Biochemist: An arginine flanked by another arginine and a proline stands out in a loop of our target, a DUF4433 domain-containing protein from Campylobacterota.

The target sequence is: MKNLESTQVEELLQILAKKPGQRIVHFTDKKHILTKHLQDFCQHIDTQYYLYCINDNCYDEIKPLYADASHMKIIKFNLRRPRYLIQGIEYDYLIVTIDFTQEDKREFLEKCYPIIRTGGNIIILIPNSTAAQRDEWSTLLEETYYLSVNIIDNIFNDADVIVAKRMHGWGDE

The starting minibinder, 64 residues long, is: MNQKEIQLEIDILREDVRESRDAEQLRFVRLQLIIALQEPGATPQQRREIRQLIREAEAAIAAL

Co-folded model of the target and the binder:
Amino acid sequence: MKNLESTQVEELLQILAKKPGQRIVHFTDKKHILTKHLQDFCQHIDTQYYLYCINDNCYDEIKPLYADASHMKIIKFNLRRPRYLIQGIEYDYLIVTIDFTQEDKREFLEKCYPIIRTGGNIIILIPNSTAAQRDEWSTLLEETYYLSVNIIDNIFNDADVIVAKRMHGWGDE
Amino acid sequence: MNQKEIQLEIDILREDVRESRDAEQLRFVRLQLIIALQEPGATPQQRREIRQLIREAEAAIAAL
């Protein structure tokens, strides 16, 4: 999956709350049309957009395009770090546009969980999705304590979206 | 983090300090090093290296 249409991306963004003072983190391995739309969205509603590029090529390609963008931080980020938590900062939305071929999905989900605010969402885009991939992601999300796993298959022609939530567990009373 | 995890963090951040050519990236890495210095399980040797890497990041920022 190479390109998503702008109208389809705008439809996806309708699931984001339209209120100021939020934080969105986006992990990506590539230049993605979603980035342009997220930057515009975040600037418009006064929300902070943290784009974490997980490799040098991604960072080098994207950083110059958005060097002067407001409400946006672009960081080269290493997924192998033992923890992703940064100084107690939590995110309302965590968006994933990574094609996991060599990285451990389970470990990634485990490390993402603590950086998502209670009640916040993880949003995963799966290009060229198969039933097996959907089942795998759903199972991993459930096993790593995410709740309310939902698959949205009617926004993009050749990609699915999985949305899940971080909630307080049964033992956290 | 246990000592093994702290060492992995140090190894990754060392590479980041020495490969980064952008002030914003270096400031991010410096912040991560400061957070790592707070780890209660870090050995004195690990703490010394973290402090040195913070100084390297600061020097790299100043040189830009």

How do they meet?

Structural biologist: That residue is the target's Arg81. Two binder helices lie against its loop and a neighbouring strand, on a surface rich in positive charge. The binder residues we will discuss are numbered below 40, and the target's above 50. All structures and outcomes here are computed, not measured.

Biochemist: The first candidate is L8I/I35L. The binder's Leu8 rests on the target's Pro82, and Ile35 on Ile86 and Gln87. What happens?

Structural biologist: The pair is predicted to be tolerated, with no gain, so the starting design remains the incumbent. Ile8 only grazes Arg80 and Pro82, while Leu35 keeps Gln87. Preserving size and hydrophobicity probably limits the effect.

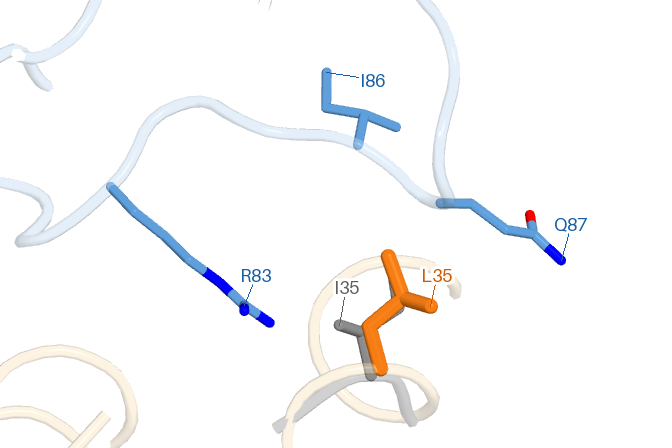
I35L beside the target's Arg83, Ile86 and Gln87, with the old side chain gray, the new one orange and target residues blue. Each close-up shows one of several predicted models, with close polar atoms joined by dashes; the text counts only contacts that most of the models share.

Biochemist: What about E5Q/E9K? Both glutamates touch Pro82, and Glu9 forms a salt bridge with Arg81.

Structural biologist: This is expected to be a far weaker binder. No reliable pose emerges, but a lysine facing Arg81 would plausibly turn attraction into repulsion.

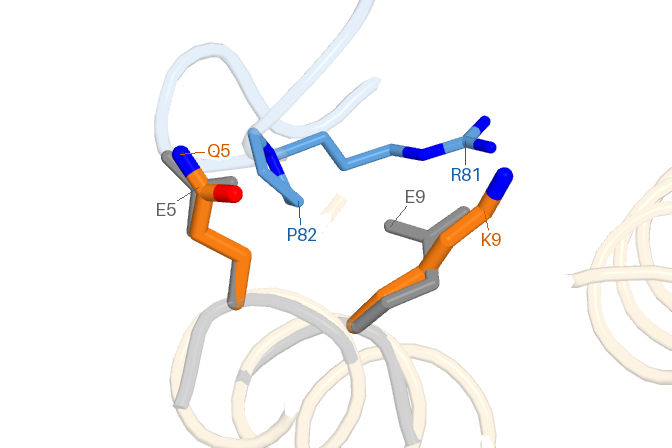
E9K and E5Q near the target's Arg81 and Pro82.

Biochemist: E9Y/E24D changes Glu9 again, along with Glu24, which pairs with the target's Lys63 and leans on Lys73.

Structural biologist: Together they are predicted to diminish binding. Asp24 forms salt bridges with both lysines, while Tyr9 lies against Arg81 and Pro82 without offering a charge. The lost bridge to Arg81 seems the likelier cause.

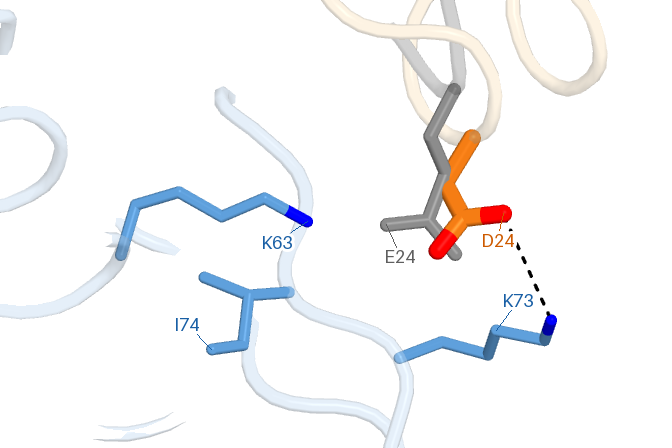
E24D with the target's Lys63, Lys73 and Ile74.

Biochemist: And L8W/D22Y/E39Q? Leu8 touches Pro82, Asp22 hydrogen-bonds to Tyr59 and pairs with Lys63, and Glu39 pairs with Arg83.

Structural biologist: That set is predicted to be severely damaging, and the binder cannot be placed with confidence. Removing two acids from a basic interface could be responsible, as could tryptophan's bulk.

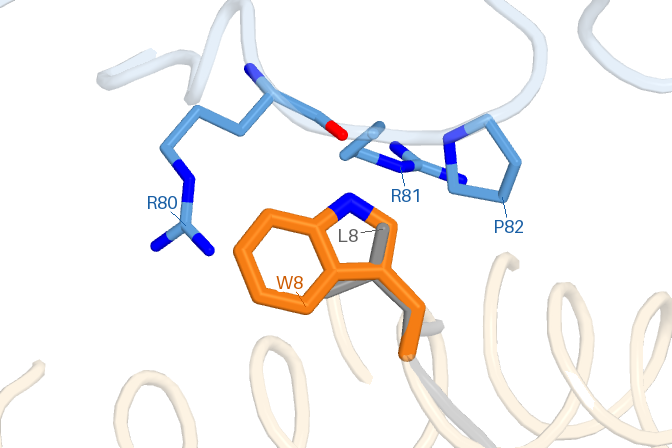
L8W beside the target's Arg80, Arg81 and Pro82.

Biochemist: How does E5Q/E39D fare, given that Glu5 meets Pro82 and Glu39 meets Arg83?

Structural biologist: It is expected neither to help nor to hurt. Gln5 still rests on Pro82, Asp39 keeps the salt bridge, and Glu9 gains one with Arg83. Position 5 apparently needs no charge.

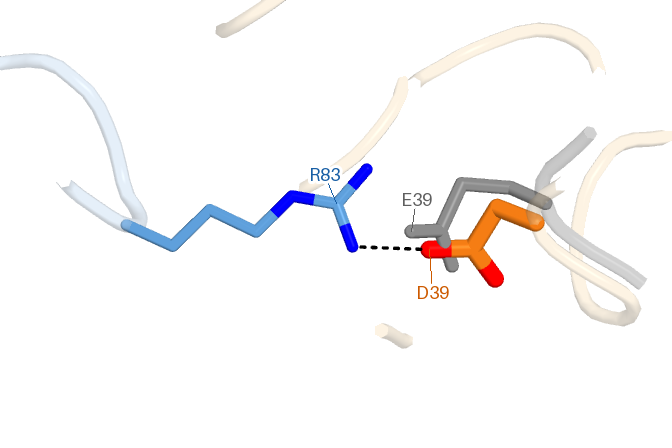
E39D and the target's Arg83.

Biochemist: E24Q/L31F alters the glutamate paired with Lys63 and a leucine that just brushes Ile86 and Gln87.

Structural biologist: Predicted binding is about unchanged. Gln24 hydrogen-bonds to Lys63 and the backbone of Ile74, which may make up for the salt bridge. Phe31 settles against Ile86, while the binder's Gln32 loses that contact.

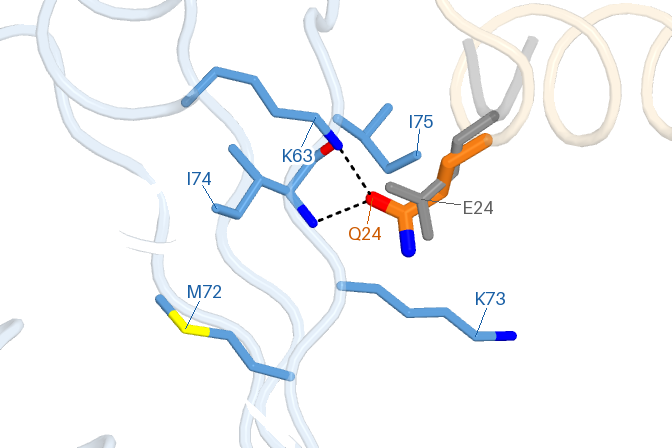
E24Q among the target's Lys63, Lys73 and Ile74.

Biochemist: Next is E5D/I12A/E39P. Glu5 touches Pro82, Ile12 nestles against Asn78, Arg80 and Arg81, and Glu39 pairs with Arg83.

Structural biologist: These mutations are expected to hurt badly, and they yield no dependable pose. Alanine would remove much of the packing at position 12, and proline would remove a charge and constrain the loop. Their effects cannot be separated.

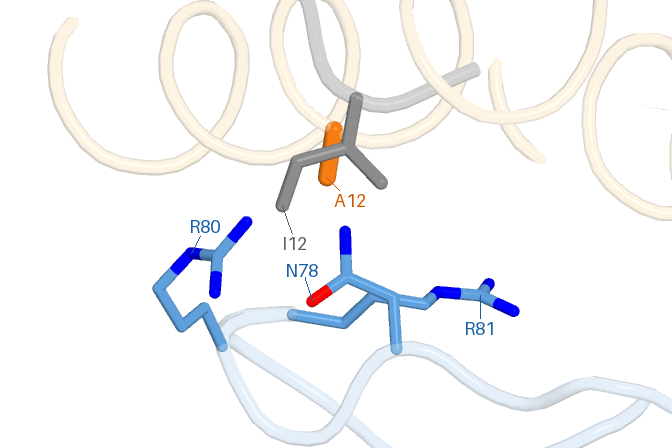
I12A with the target's Asn78, Arg80 and Arg81.

Biochemist: In M1Y/E5Q/E9A, all three original residues touch Pro82. Met1 also meets Arg83, and Glu9 has its bridge to Arg81.

Structural biologist: The candidate is expected to be a much weaker binder. All three replacements still reach Pro82, and Tyr1 adds a hydrogen bond to the backbone of Arg83. Losing the acid beside Arg81 is the likely cost, though Tyr1 may contribute.

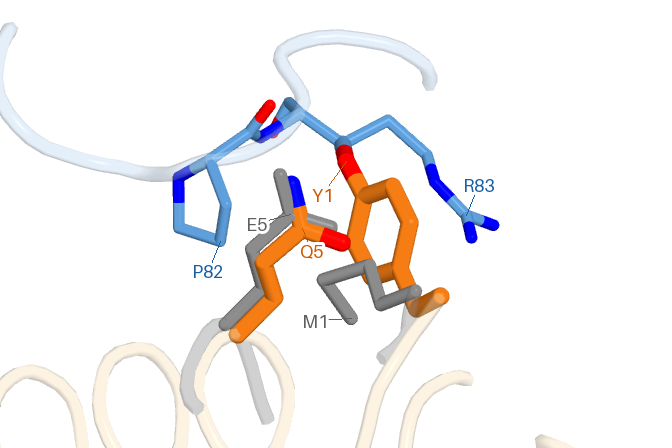
M1Y and E5Q beside the target's Pro82 and Arg83.

Biochemist: What of E5V/L8Y/Q32D? Glu5 and Leu8 sit on Pro82, while Gln32 hydrogen-bonds to Arg81 and touches Ile86.

Structural biologist: It is predicted to be tolerated, without displacing the incumbent. Val5 and Tyr8 keep Pro82, and Tyr8 hydrogen-bonds to the backbone of Arg80. Glu9 switches its bridge to Arg83, but the binder's Asp32 and Asp16 now pair with Arg81. Other acids can apparently take over that job.

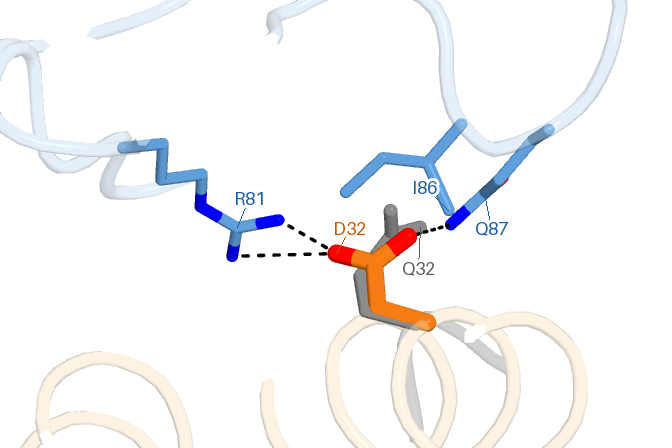
Q32D with the target's Arg81, Ile86 and Gln87.

Biochemist: E24Q/Q25N/E39D changes the partners of Lys63 and Arg83, plus Gln25, which lies against Lys76 and hydrogen-bonds to its backbone.

Structural biologist: This is predicted to diminish binding sharply. Asn25 keeps the hydrogen bond but loses the packing, and Asp39 scarcely reaches Arg83. E24Q and E39D each appear in a tolerated candidate, so suspicion falls on the shorter side chain at 25, or on the combination.

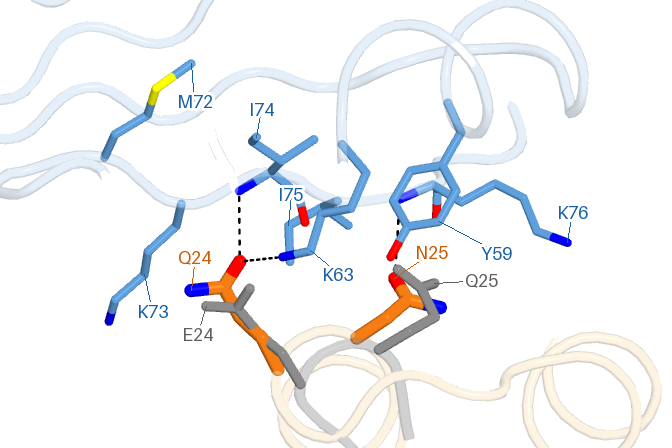
E24Q and Q25N near the target's Lys63, Lys73, Ile74 and Lys76.

Biochemist: And E9Y/Q25N/I35L? The original residues contact Arg81 and Pro82, Lys76, and Ile86 and Gln87, respectively.

Structural biologist: A far weaker binder is expected, with no trustworthy pose to inspect. E9Y and Q25N are both earlier suspects, so the hold on Arg81 and Lys76 may be slipping at once.

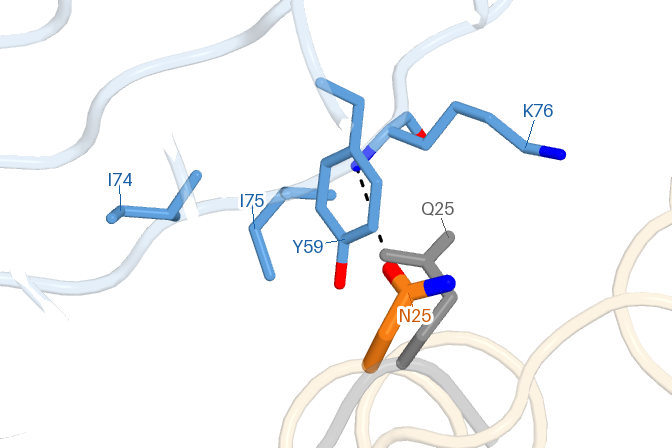
Q25N beside the target's Tyr59, Ile74, Ile75 and Lys76.

Biochemist: L8Q/I12V/E24W replaces the leucine on Pro82, the isoleucine against Asn78, Arg80 and Arg81, and the glutamate paired with Lys63.

Structural biologist: The trio is predicted to be highly damaging. Gln8 and Val12 retain their neighbours, but Trp24 lies on Lys63 with no salt bridge. The binder's Phe28 also loses Phe77, and Ile35 loses Ile86. Since neutral glutamine is tolerated at 24, tryptophan's bulk is a likelier problem than the missing charge, though it is not isolated.

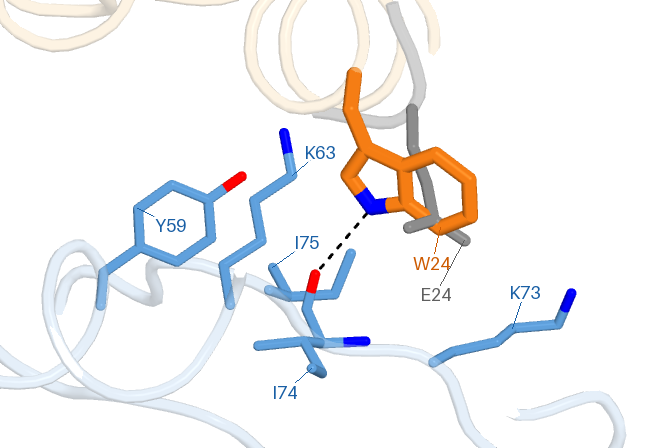
E24W with the target's Tyr59, Lys63, Lys73 and Ile74.

Biochemist: How about E9D/R18Y/L31Q? Glu9 pairs with Arg81, Arg18 has no lasting target contact, and Leu31 skims Ile86 and Gln87.

Structural biologist: It is predicted to boost binding and becomes the incumbent, carrying all three mutations forward. Asp9 keeps both the Arg81 bridge and the Pro82 contact, while Tyr18 and Gln31 make no consistent contact. The contacts do not explain the gain.

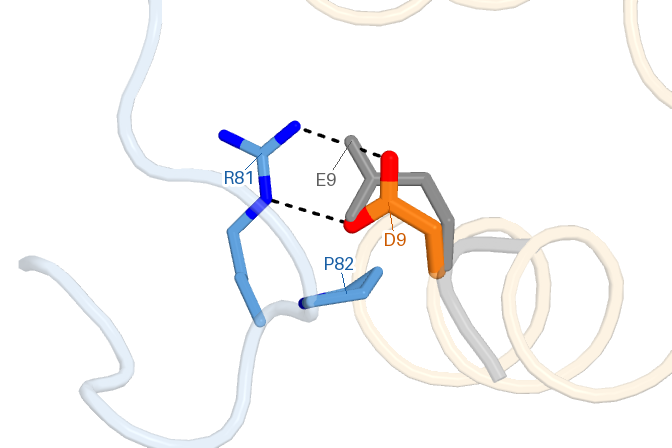
E9D beside the target's Arg81 and Pro82.

Biochemist: On that background comes D16E/R27Q/I35L. Neither Asp16 nor Arg27 steadily touches the target, and Ile35 rests on Ile86.

Structural biologist: This is expected to be a stronger binder, and it takes over as incumbent. Glu16 forms a salt bridge with Lys76, Leu35 touches both Ile86 and Gln87, and Gln27 has no regular partner. Glutamate's longer reach and the extra packing are both plausible contributors.

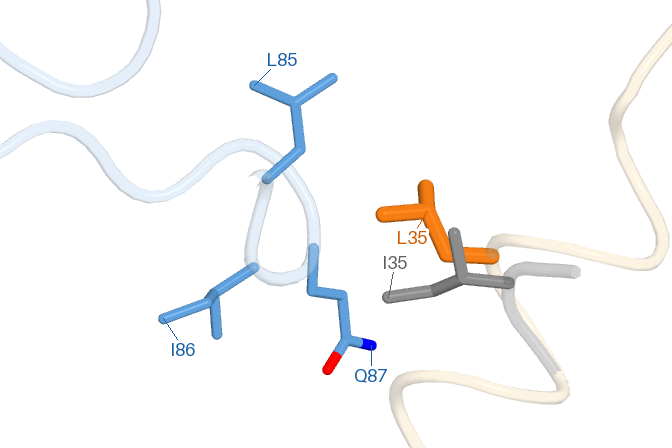
I35L with the target's Leu85, Ile86 and Gln87.

Biochemist: E16W/Q25E changes two partners of Lys76, one paired with its charge and one bonded to its backbone.

Structural biologist: They are expected to hurt greatly, leaving no credible pose. Tryptophan cannot form the salt bridge, and glutamate lacks glutamine's ability to donate a hydrogen bond. Either loss might matter.

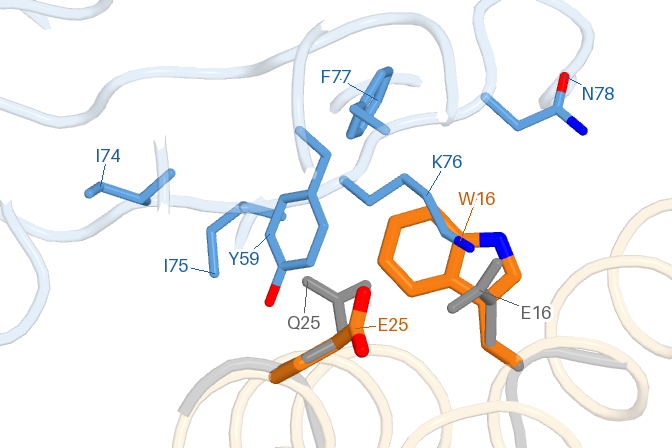
Q25E and E16W around the target's Ile75, Lys76, Phe77 and Asn78.

Biochemist: What about D9E/Q32N? Asp9 pairs with Arg81, and Gln32 hydrogen-bonds to it while touching Ile86.

Structural biologist: The pair is predicted to be tolerated, and the incumbent stays. Asn32 loses Ile86, but both polar links to Arg81 survive, which probably explains the even result.

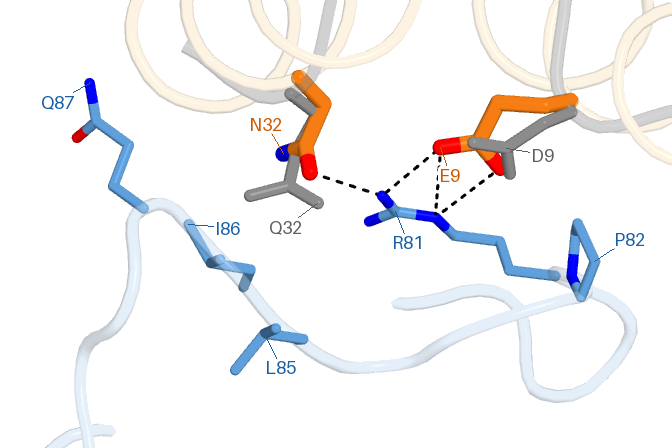
Q32N and D9E near the target's Arg81, Pro82 and Ile86.

Biochemist: In E19S/A36L, Glu19 only grazes Lys76, and Ala36 has no steady partner on the target.

Structural biologist: The change is predicted to be advantageous, giving a new incumbent. Ser19 still grazes Lys76, and Leu36 brushes Leu85. Elsewhere, Met1 gains Leu85 and Gln31 gains Gln87, although Glu16 loses its bridge and Ile12 loses Arg80. A closer fit around Leu85 may be the reason, but the direct contacts explain little.

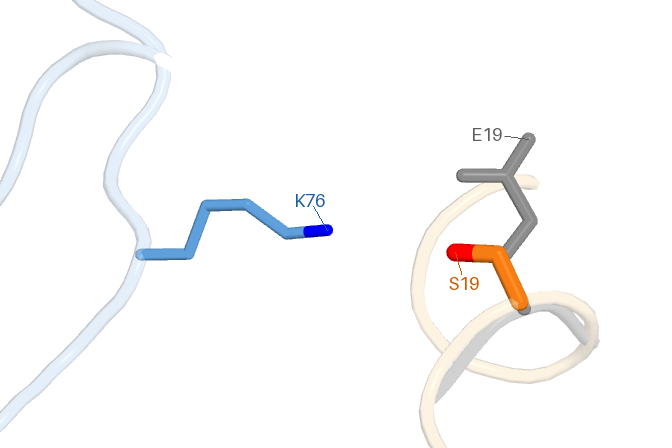
E19S and the target's Lys76.

Biochemist: And E5T/L35V? Glu5 sits on Pro82, and Leu35 now lies against Leu85 and Ile86.

Structural biologist: That candidate is expected to be a weaker binder. Thr5 keeps Pro82, but Val35 makes only glancing contact with Arg83 and Gln87, and Met1 loses Leu85. Valine is probably too short to cover this hydrophobic patch.

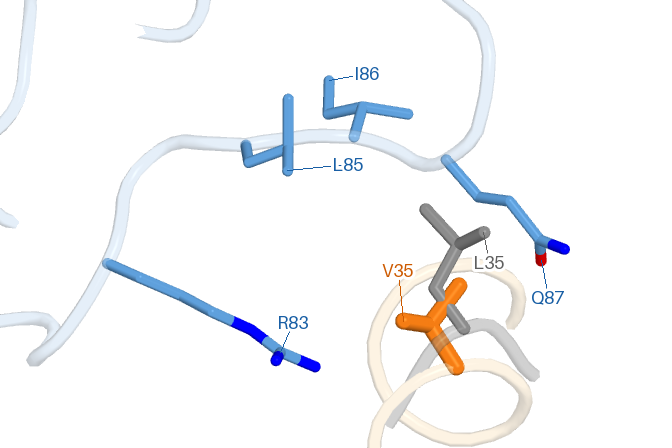
L35V with the target's Arg83, Leu85, Ile86 and Gln87.

Biochemist: D9E/Q32N/L35I alters that same leucine and two partners of Arg81. Here Gln32 also hydrogen-bonds to the backbone of Leu85.

Structural biologist: It is predicted to diminish binding. Glu9 and Asn32 still engage Arg81, but Asn32 lacks the backbone bond, Ile35 shifts to Ile86 and Gln87, and Met1 leaves Leu85. Glu9, Asn32 and Ile35 are all acceptable in earlier backgrounds, so the cost may lie in giving up the newer Leu85 contacts.

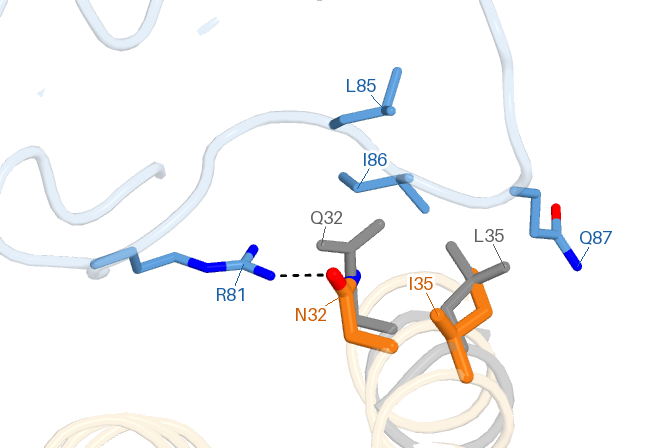
Q32N and L35I beside the target's Arg81, Leu85, Ile86 and Gln87.

Biochemist: Which design comes out best overall?

Structural biologist: The incumbent carrying E9D/D16E/R18Y/E19S/R27Q/L31Q/I35L/A36L. It is expected to be a far stronger binder than the starting design, and its interface is predicted with confidence.

Its sequence is: MNQKEIQLDIDILREEVYSSRDAEQLQFVRQQLILLLQEPGATPQQRREIRQLIREAEAAIAAL

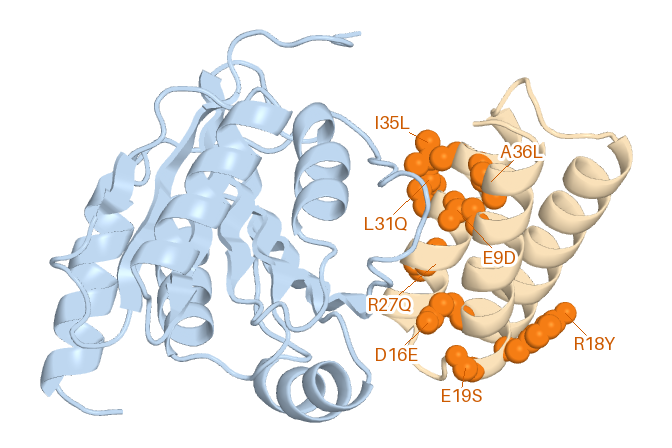
The whole final complex, with the target pale blue, the binder pale orange and side chains that differ from the start as orange spheres.

Biochemist: So what does this target want from a binder?

Structural biologist: The predictions favor acids facing its basic residues, with hydrophobic packing alongside. The target's Arg81 is served by aspartate or glutamate at binder position 9, a hydrogen bond from Gln32, and packing from Ile12 and Leu13. The binder's Asp22 and Glu24 meet Lys63, and Glu39 meets Arg83, though glutamine at 24 or aspartate at 39 can be tolerated.

Along the target's strand, they favor Gln25 against the backbone of Lys76. The binder's Phe28 lies against Tyr52, Ile75 and Phe77, although no candidate tests it. Leucine at 35 suits the target's Leu85 and Ile86, while Met1, Glu5 and Leu8 surround Pro82, with some freedom at 5 and 8.

The predictions disfavor leaving Arg81 without an acid, shortening or charging Gln25, shrinking to alanine at 12 or valine at 35, removing the acid at 39, and placing large aromatics at 16, 22 or 24. Every candidate combines mutations, so each of these preferences is an inference.